# An antibody Fv against a Streptomyces ANTAR domain protein

The starting design is an antibody Fv set against a largely helical ANTAR domain-containing protein from Streptomyces. The structures and binding effects described here, however plausible, are predictions rather than measurements.

Target sequence: MRAENAWLRRALAGRPVIDQARGILMATAECTAEQAWYILRQTSQHANRKVREVAGEVVADATGTVPPGPVRTHLREAVRRHRAARREAS

Starting design: VH: EVQLQQSGPELVKPGASVKVSCKASGYPFTLGVIYWVKQNHGESLEWIAYILPWLDLDFYNQKFQGKATVTLDKSSSTAFMHLNSLTSEDSAVYYCARRVINPIFWGQGTLVTVSA VL: QAVVTQESALTTSPGETVTLTCRSSTGAVTEDNFMNWVQEKPDHLFSGLIGVGNVRNPGVPARFSGSLTGDKAVLTITGAQTEDEAIYFCALRYNNNWVFGGGTKLTVL

Residues are numbered sequentially along each chain, not by an antibody scheme. Heavy-chain CDR2 lies against the target's helices, with Trp54, Leu55 and Leu57 covering a patch that includes target Thr28, Ala62, Leu75 and Val79. Target Glu30, on a loop, meets heavy-chain Tyr35 and Arg99 and light-chain Arg93 and Trp98. Target Arg83 touches both chains, while heavy-chain CDR1 and CDR3 reach target Trp7.

Each mutant is built on, and compared with, the best design so far, called the template.

## Heavy-chain CDR2 and its surroundings

The first mutant changes heavy-chain valine 33 to tryptophan, heavy-chain leucine 55 to glutamine and light-chain asparagine 95 to leucine. Val33 and Asn95 only graze the target, while Leu55 rests on target Leu75, Arg76 and Val79. Relative to the template, this is predicted to be a much poorer binder. No reliable pose emerges. Crowding by tryptophan or the loss of a hydrophobic contact could be responsible, but the mutations cannot be separated.

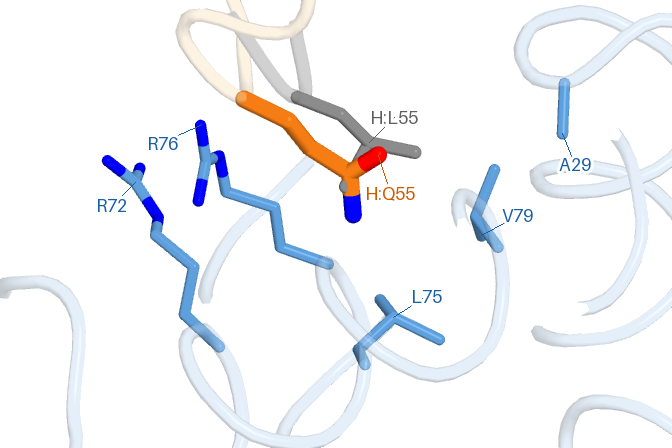
Heavy-chain leucine 55 to glutamine near target Leu75, Arg76 and Val79, with the old side chain gray, the new one orange and target residues blue. Each close-up shows one of several predicted models, with close polar atoms joined by dashes; the description keeps to bonds found in a majority of the models.

Next come heavy-chain tryptophan 54 to phenylalanine and light-chain tyrosine 94 to phenylalanine. Trp54 contacts target Ile24, Thr28, Asp61, Ala62 and Leu75, whereas Tyr94 has no lasting contact. After these mutations, the Fv is predicted to bind more tightly, and it becomes the template. Phe54 keeps Thr28, Asp61, Ala62 and a backbone hydrogen bond to target Arg72, and Phe94 stays off the target. The smaller ring may seat more comfortably, although an indirect effect of Phe94 is possible.

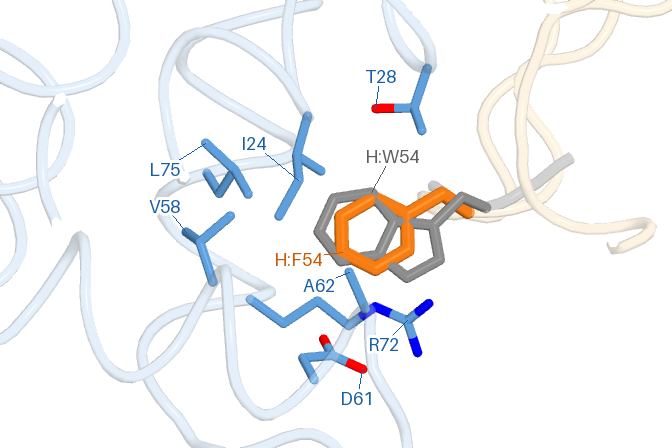
Heavy-chain tryptophan 54 to phenylalanine among target Ile24, Thr28, Asp61, Ala62 and Leu75.

Heavy-chain tyrosine 35 to glutamate is paired with heavy-chain leucine 52 to threonine. Tyr35 hydrogen-bonds to and lies against target Glu30, and Leu52 touches target Ala29. This mutant is expected to bind far more weakly than the template. Thr52 finds the backbone of target Thr28, but Glu35 puts a negative charge beside Glu30. Repulsion in place of a hydrogen bond is a likely contributor.

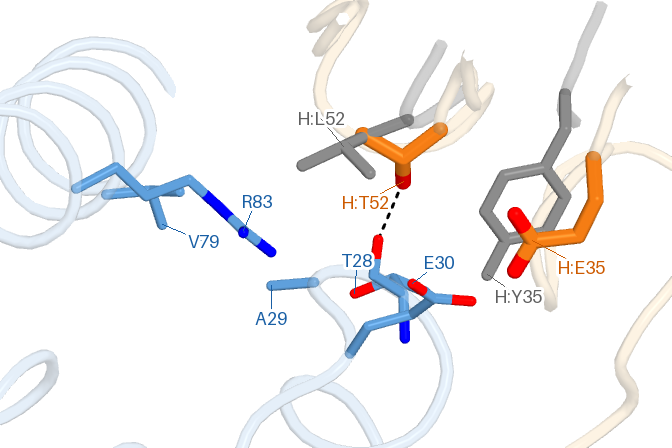
Heavy-chain leucine 52 to threonine and tyrosine 35 to glutamate, with target Thr28, Ala29 and Glu30.

Heavy-chain threonine 30 to serine alters a residue that just brushes target Thr28. The target is expected to associate with this mutant about as readily as with the template, which stays. Serine makes the same faint contact, so the missing methyl group probably does little.

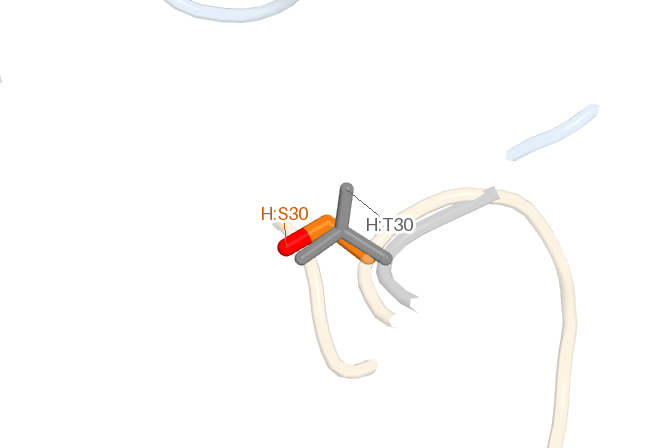
Heavy-chain threonine 30 to serine, with no target residue near enough to draw.

Another mutant combines heavy-chain phenylalanine 54 to leucine with light-chain phenylalanine 34 to tyrosine. Phe54 sits on target Thr28, Asp61 and Ala62, and Phe34 covers the target loop from Glu30 to Thr32. The predicted verdict on binding is unfavorable. Leu54 keeps the same partners, and Tyr34 adds hydrogen bonds to the loop backbone and target Gln35, so the contacts alone do not explain the result. Leucine may fill the site less well than a flat ring, or burying the new hydroxyl may be costly.

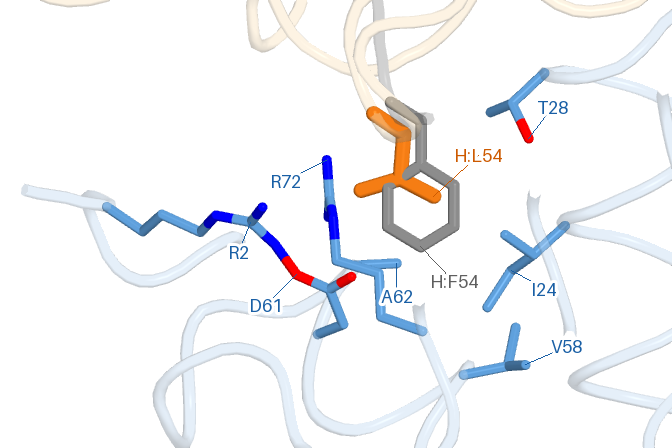
Heavy-chain phenylalanine 54 to leucine beside target Thr28, Asp61, Ala62 and Arg72.

Heavy-chain phenylalanine 54 to isoleucine changes the same contact with target Thr28, Asp61 and Ala62, this time alone. Its modelled effect is to reduce binding sharply. Ile54 keeps the backbone bond to target Arg72 but no longer reaches Asp61. Hydrophobicity alone seems insufficient here, and a side chain that branches close to the backbone probably fits worse than a ring.

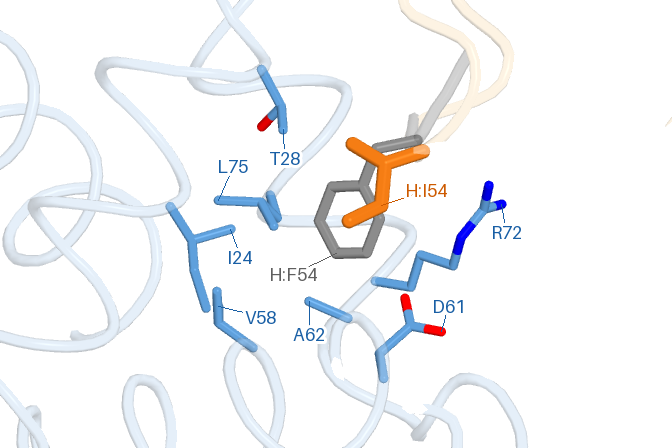
Heavy-chain phenylalanine 54 to isoleucine, with target Thr28, Asp61, Ala62 and Arg72.

## Around target Glu30 and Arg83

One heavy-chain mutant takes valine 33 to arginine, arginine 99 to tyrosine and isoleucine 101 to leucine. Val33 skims target Ala27, Thr28 and Glu30. Arg99 lies against Glu30 and bonds to the backbone of target Met26, while Ile101 touches target Trp7. Compared with the template, the result is a far poorer predicted binder, with no dependable pose. Added bulk at position 33 and lost charge at position 99 are both plausible causes.

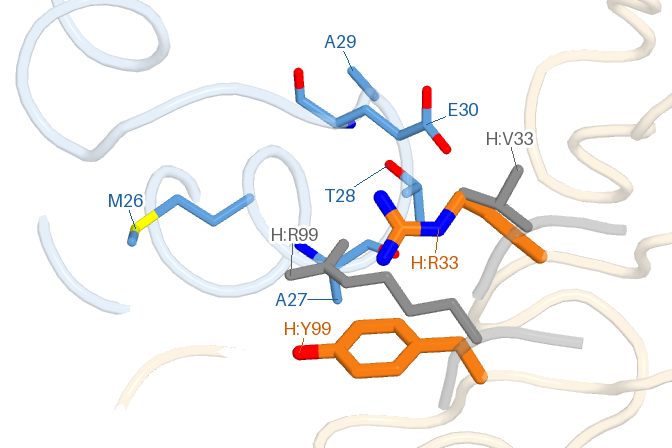
Heavy-chain valine 33 to arginine and arginine 99 to tyrosine, by the target stretch from Met26 to Glu30.

Heavy-chain arginine 99 to lysine alters only the residue touching target Met26 and Glu30. After this mutation, the Fv is expected to bind as before, and the template is kept. Lys99 forms a salt bridge with Glu30, while the Met26 bond and the hydrogen bond from light-chain Trp98 to Glu30 disappear. Either long, positive side chain appears to suit this acidic neighbor.

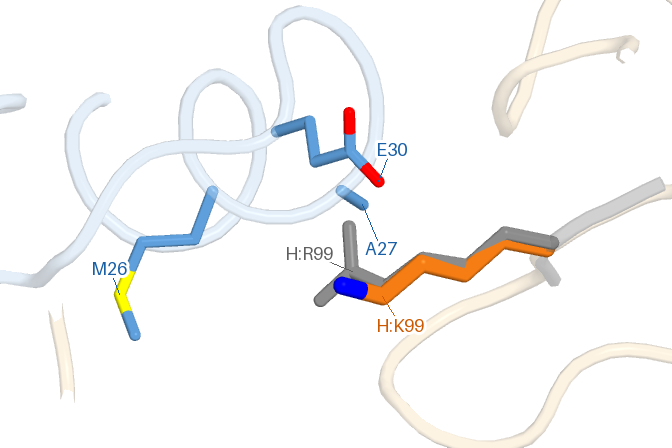
Heavy-chain arginine 99 to lysine near target Met26, Ala27 and Glu30.

Heavy-chain glycine 32 to aspartate, tyrosine 35 to arginine and leucine 57 to tyrosine come together. Gly32 grazes target Ala27 and Thr28, Tyr35 bonds to target Glu30, and Leu57 lies on target Arg76, Val79 and Arg80. The mutant is predicted to show weaker binding than the template. Neither Asp32 nor Arg35 holds a contact, and light-chain Trp98 lets go of Glu30. Tyr57 bonds to the Arg76 backbone but leaves Val79. Arg35 never pairs with Glu30, which suggests that a complementary charge also needs the right geometry.

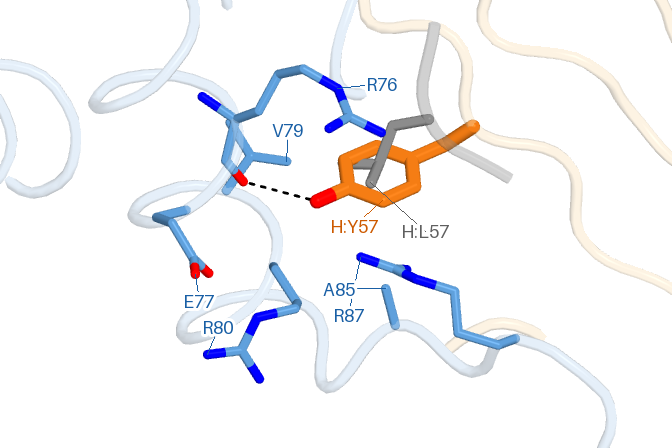
Heavy-chain leucine 57 to tyrosine beside target Arg76, Val79 and Arg80.

The next mutant has heavy-chain threonine 30 to isoleucine, heavy-chain leucine 52 to tyrosine and light-chain asparagine 96 to aspartate. Thr30 brushes target Thr28, Leu52 touches target Ala29, and Asn96 rests on target Arg83 with a backbone hydrogen bond. The target is predicted to associate more readily with this mutant, which becomes the template. Tyr52 hydrogen-bonds to the Ala29 backbone, Glu30 and Arg83, and Asp96 forms a salt bridge with target Arg87. Ile30 has no stable contact. The bridging tyrosine and the new charge pair may outweigh the lost bonds from heavy-chain Tyr50 and light-chain Trp98, though neither is tested alone.

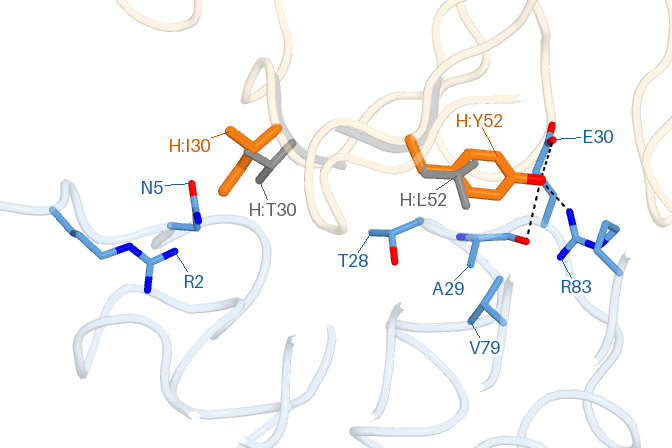
Heavy-chain leucine 52 to tyrosine and threonine 30 to isoleucine, with target Thr28, Ala29, Glu30 and Arg83.

Heavy-chain glycine 32 to serine changes a residue that now has no persistent target contact. The computed verdict on binding is favorable, and Ser32 joins the template. Serine makes no steady contact either. Elsewhere, heavy-chain Leu31 gains target Ala62, Tyr50 regains target Arg83 and Asp56 pairs with target Arg76, while light-chain Phe34 leaves target Thr32. The effect is probably indirect, perhaps because a small side chain steadies a loop that glycine leaves flexible.

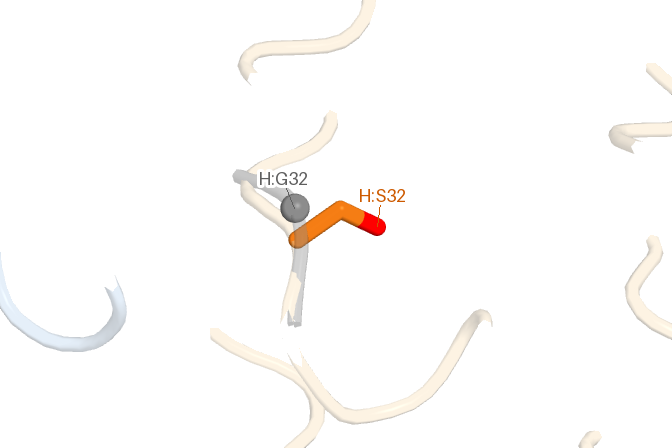
Heavy-chain glycine 32 to serine, with no target residue within drawing range.

Heavy-chain tyrosine 50 to phenylalanine accompanies heavy-chain arginine 99 to phenylalanine. Tyr50 hydrogen-bonds to target Arg83, and Arg99 forms a salt bridge with target Glu30. Together the mutations are predicted to reduce binding greatly. Phe50 hardly reaches Arg83, Phe99 has no steady partner, and heavy-chain Tyr52 loses its bond to Glu30. New packing against Glu30 from heavy-chain Val100 and Ile101 apparently cannot replace these polar interactions.

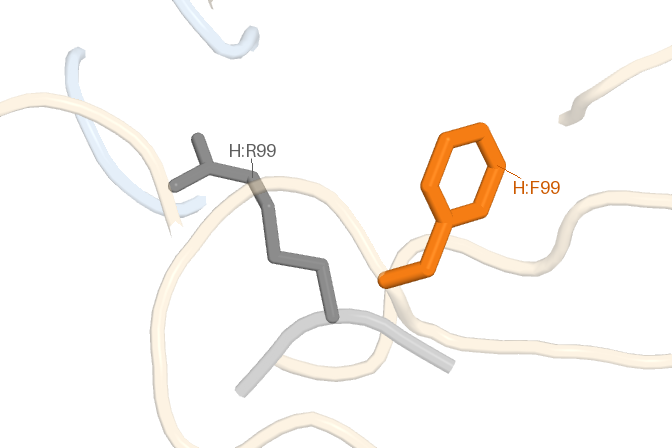
Heavy-chain arginine 99 to phenylalanine, with the template overlaid on the mutant's pose and no target residue close enough to draw.

## Heavy-chain CDR1 and the rim of the interface

A further heavy-chain mutant changes proline 28 to glycine, tyrosine 50 to isoleucine and phenylalanine 54 to glycine. Pro28 grazes target Glu4, Tyr50 bonds to target Arg83, and Phe54 contacts target Thr28, Asp61, Ala62 and Arg72. Relative to the template, it is modelled as a much poorer binder, and its placement is uncertain. Losing the ring at position 54 fits the earlier results there, but the missing hydroxyl and looser loops could also contribute.

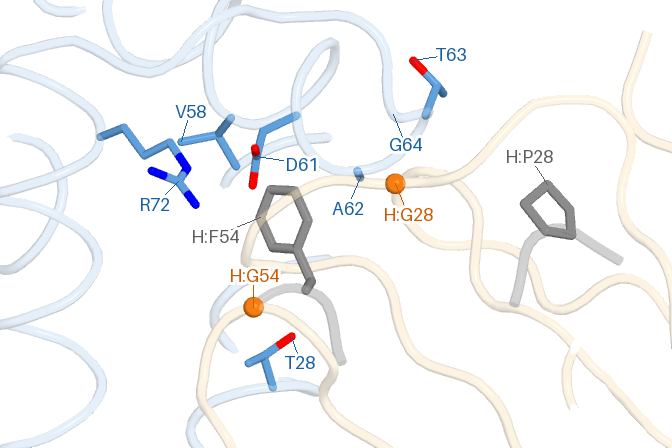
Heavy-chain phenylalanine 54 to glycine and proline 28 to glycine, with target Thr28, Asp61, Ala62 and Arg72.

Heavy-chain isoleucine 101 to leucine reshapes the side chain touching target Trp7 and Ala27. Afterwards the Fv is predicted to bind much as before, so the template stands. Leu101 gives up Ala27 but keeps Trp7, whose broad ring seems to accept either isomer. This mutation is therefore unlikely to explain the earlier triple mutant that contained it.

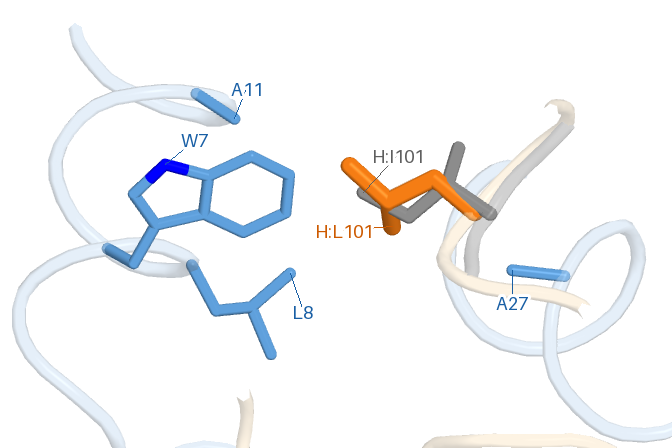
Heavy-chain isoleucine 101 to leucine near target Trp7 and Ala27.

Heavy-chain isoleucine 30 to phenylalanine is combined with heavy-chain tyrosine 52 to arginine. Ile30 just reaches target Arg72, while Tyr52 spans target Thr28, Ala29, Glu30 and Arg83. This mutant is expected to bind far more weakly than the template. The pose moves, with Phe30 settling on target Leu8, Thr28 and Ala62 as heavy-chain Leu31 loses the latter two. Arg52 pairs with Glu30 but brings a positive charge close to Arg83. A neutral hydroxyl probably suits a site between opposite charges better, and the bulk of Phe30 may add to the disruption.

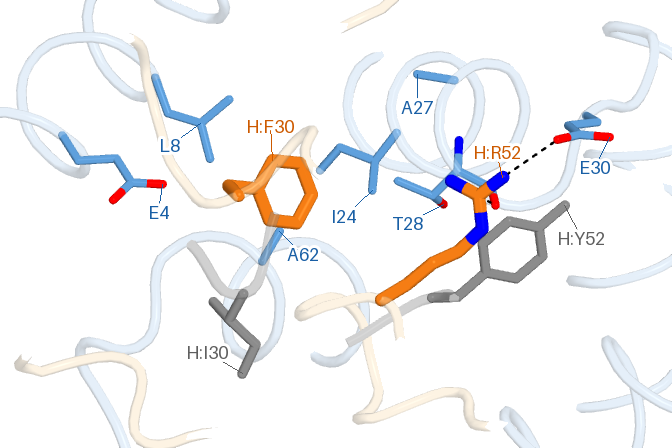
Heavy-chain tyrosine 52 to arginine and isoleucine 30 to phenylalanine, with target Leu8, Thr28, Glu30 and Ala62.

In the light chain, asparagine 95 to glutamine comes with aspartate 96 to phenylalanine. Asn95 touches target Arg87 and bonds to target Ser90, and Asp96 forms salt bridges with target Arg83 and Arg87. The target is expected to associate less readily with this mutant than with the template. Gln95 bonds to target Arg86 and Phe96 lies against Arg83 and Arg86, but the salt bridges are gone and heavy-chain Tyr52 loses Arg83. This arginine-rich helix seems to prefer an acidic partner to an aromatic one.

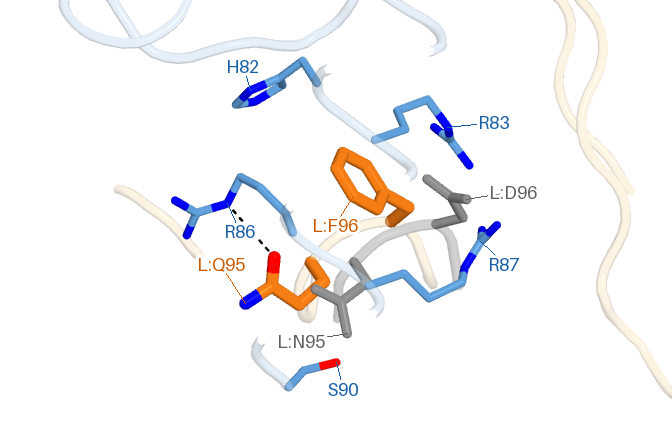
Light-chain aspartate 96 to phenylalanine and asparagine 95 to glutamine, with target Arg83, Arg86, Arg87 and Ser90.

Heavy-chain proline 28 to asparagine is joined by phenylalanine 59 to glutamine and isoleucine 101 to tyrosine in the same chain. Pro28 skims target Glu4, Phe59 lies against target Arg83, and Ile101 touches target Trp7 and Ala27. The predicted verdict on binding is strongly unfavorable. With no trustworthy pose, the cause remains open among a looser CDR1, the lost ring beside Arg83 and crowding near Trp7.

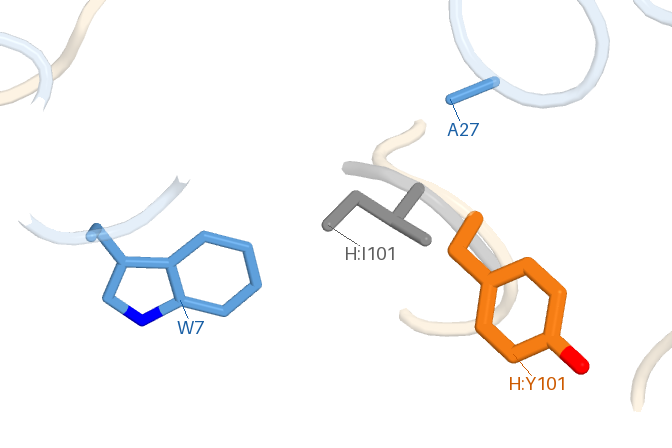
Heavy-chain isoleucine 101 to tyrosine, overlaid on the template's pose beside target Trp7 and Ala27.

## The resulting design and what the target wants

The best design carries heavy-chain Ile30, Ser32, Tyr52 and Phe54 with light-chain Phe94 and Asp96. It is predicted to bind far better than the starting design, with a confidently modelled interface.

Final design: VH: EVQLQQSGPELVKPGASVKVSCKASGYPFILSVIYWVKQNHGESLEWIAYIYPFLDLDFYNQKFQGKATVTLDKSSSTAFMHLNSLTSEDSAVYYCARRVINPIFWGQGTLVTVSA VL: QAVVTQESALTTSPGETVTLTCRSSTGAVTEDNFMNWVQEKPDHLFSGLIGVGNVRNPGVPARFSGSLTGDKAVLTITGAQTEDEAIYFCALRFNDNWVFGGGTKLTVL

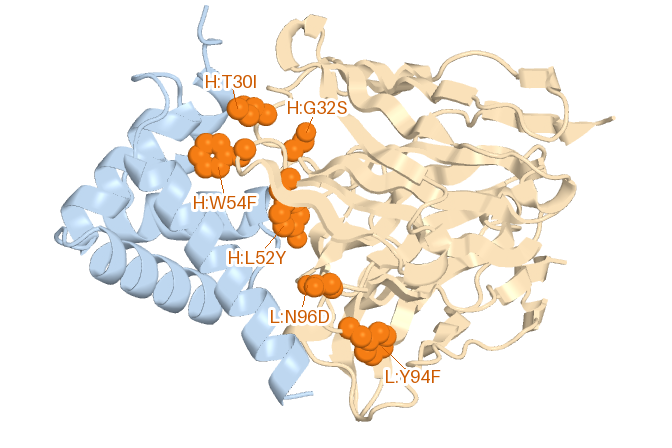
The whole final complex, with the target pale blue, the binder pale orange and side chains that differ from the start shown as orange spheres.

On the patch formed by target Thr28, Asp61 and Ala62, the predictions favor an aromatic ring at heavy-chain position 54, with phenylalanine the best of those tried. Heavy-chain Leu55 and Leu57 supply hydrophobic cover for target Leu75 and Val79, and either isoleucine or leucine at heavy-chain position 101 serves target Trp7.

Around target Glu30, they favor heavy-chain Tyr35, arginine or lysine at heavy-chain position 99, and heavy-chain Tyr52 bridging to target Arg83. The arginine-rich helix is best met by heavy-chain Tyr50 and Phe59 and an acidic residue at light-chain position 96. Serine at heavy-chain position 32 appears to help without a steady contact of its own.

The predictions disfavor isoleucine at heavy-chain position 54. They also count against charges at heavy-chain positions 35 and 52, bulk at 33 and aromatics at 99, although these appear only alongside other mutations. New contacts do not reliably improve predicted binding, especially when they come at the expense of the polar network around target Glu30 and Arg83.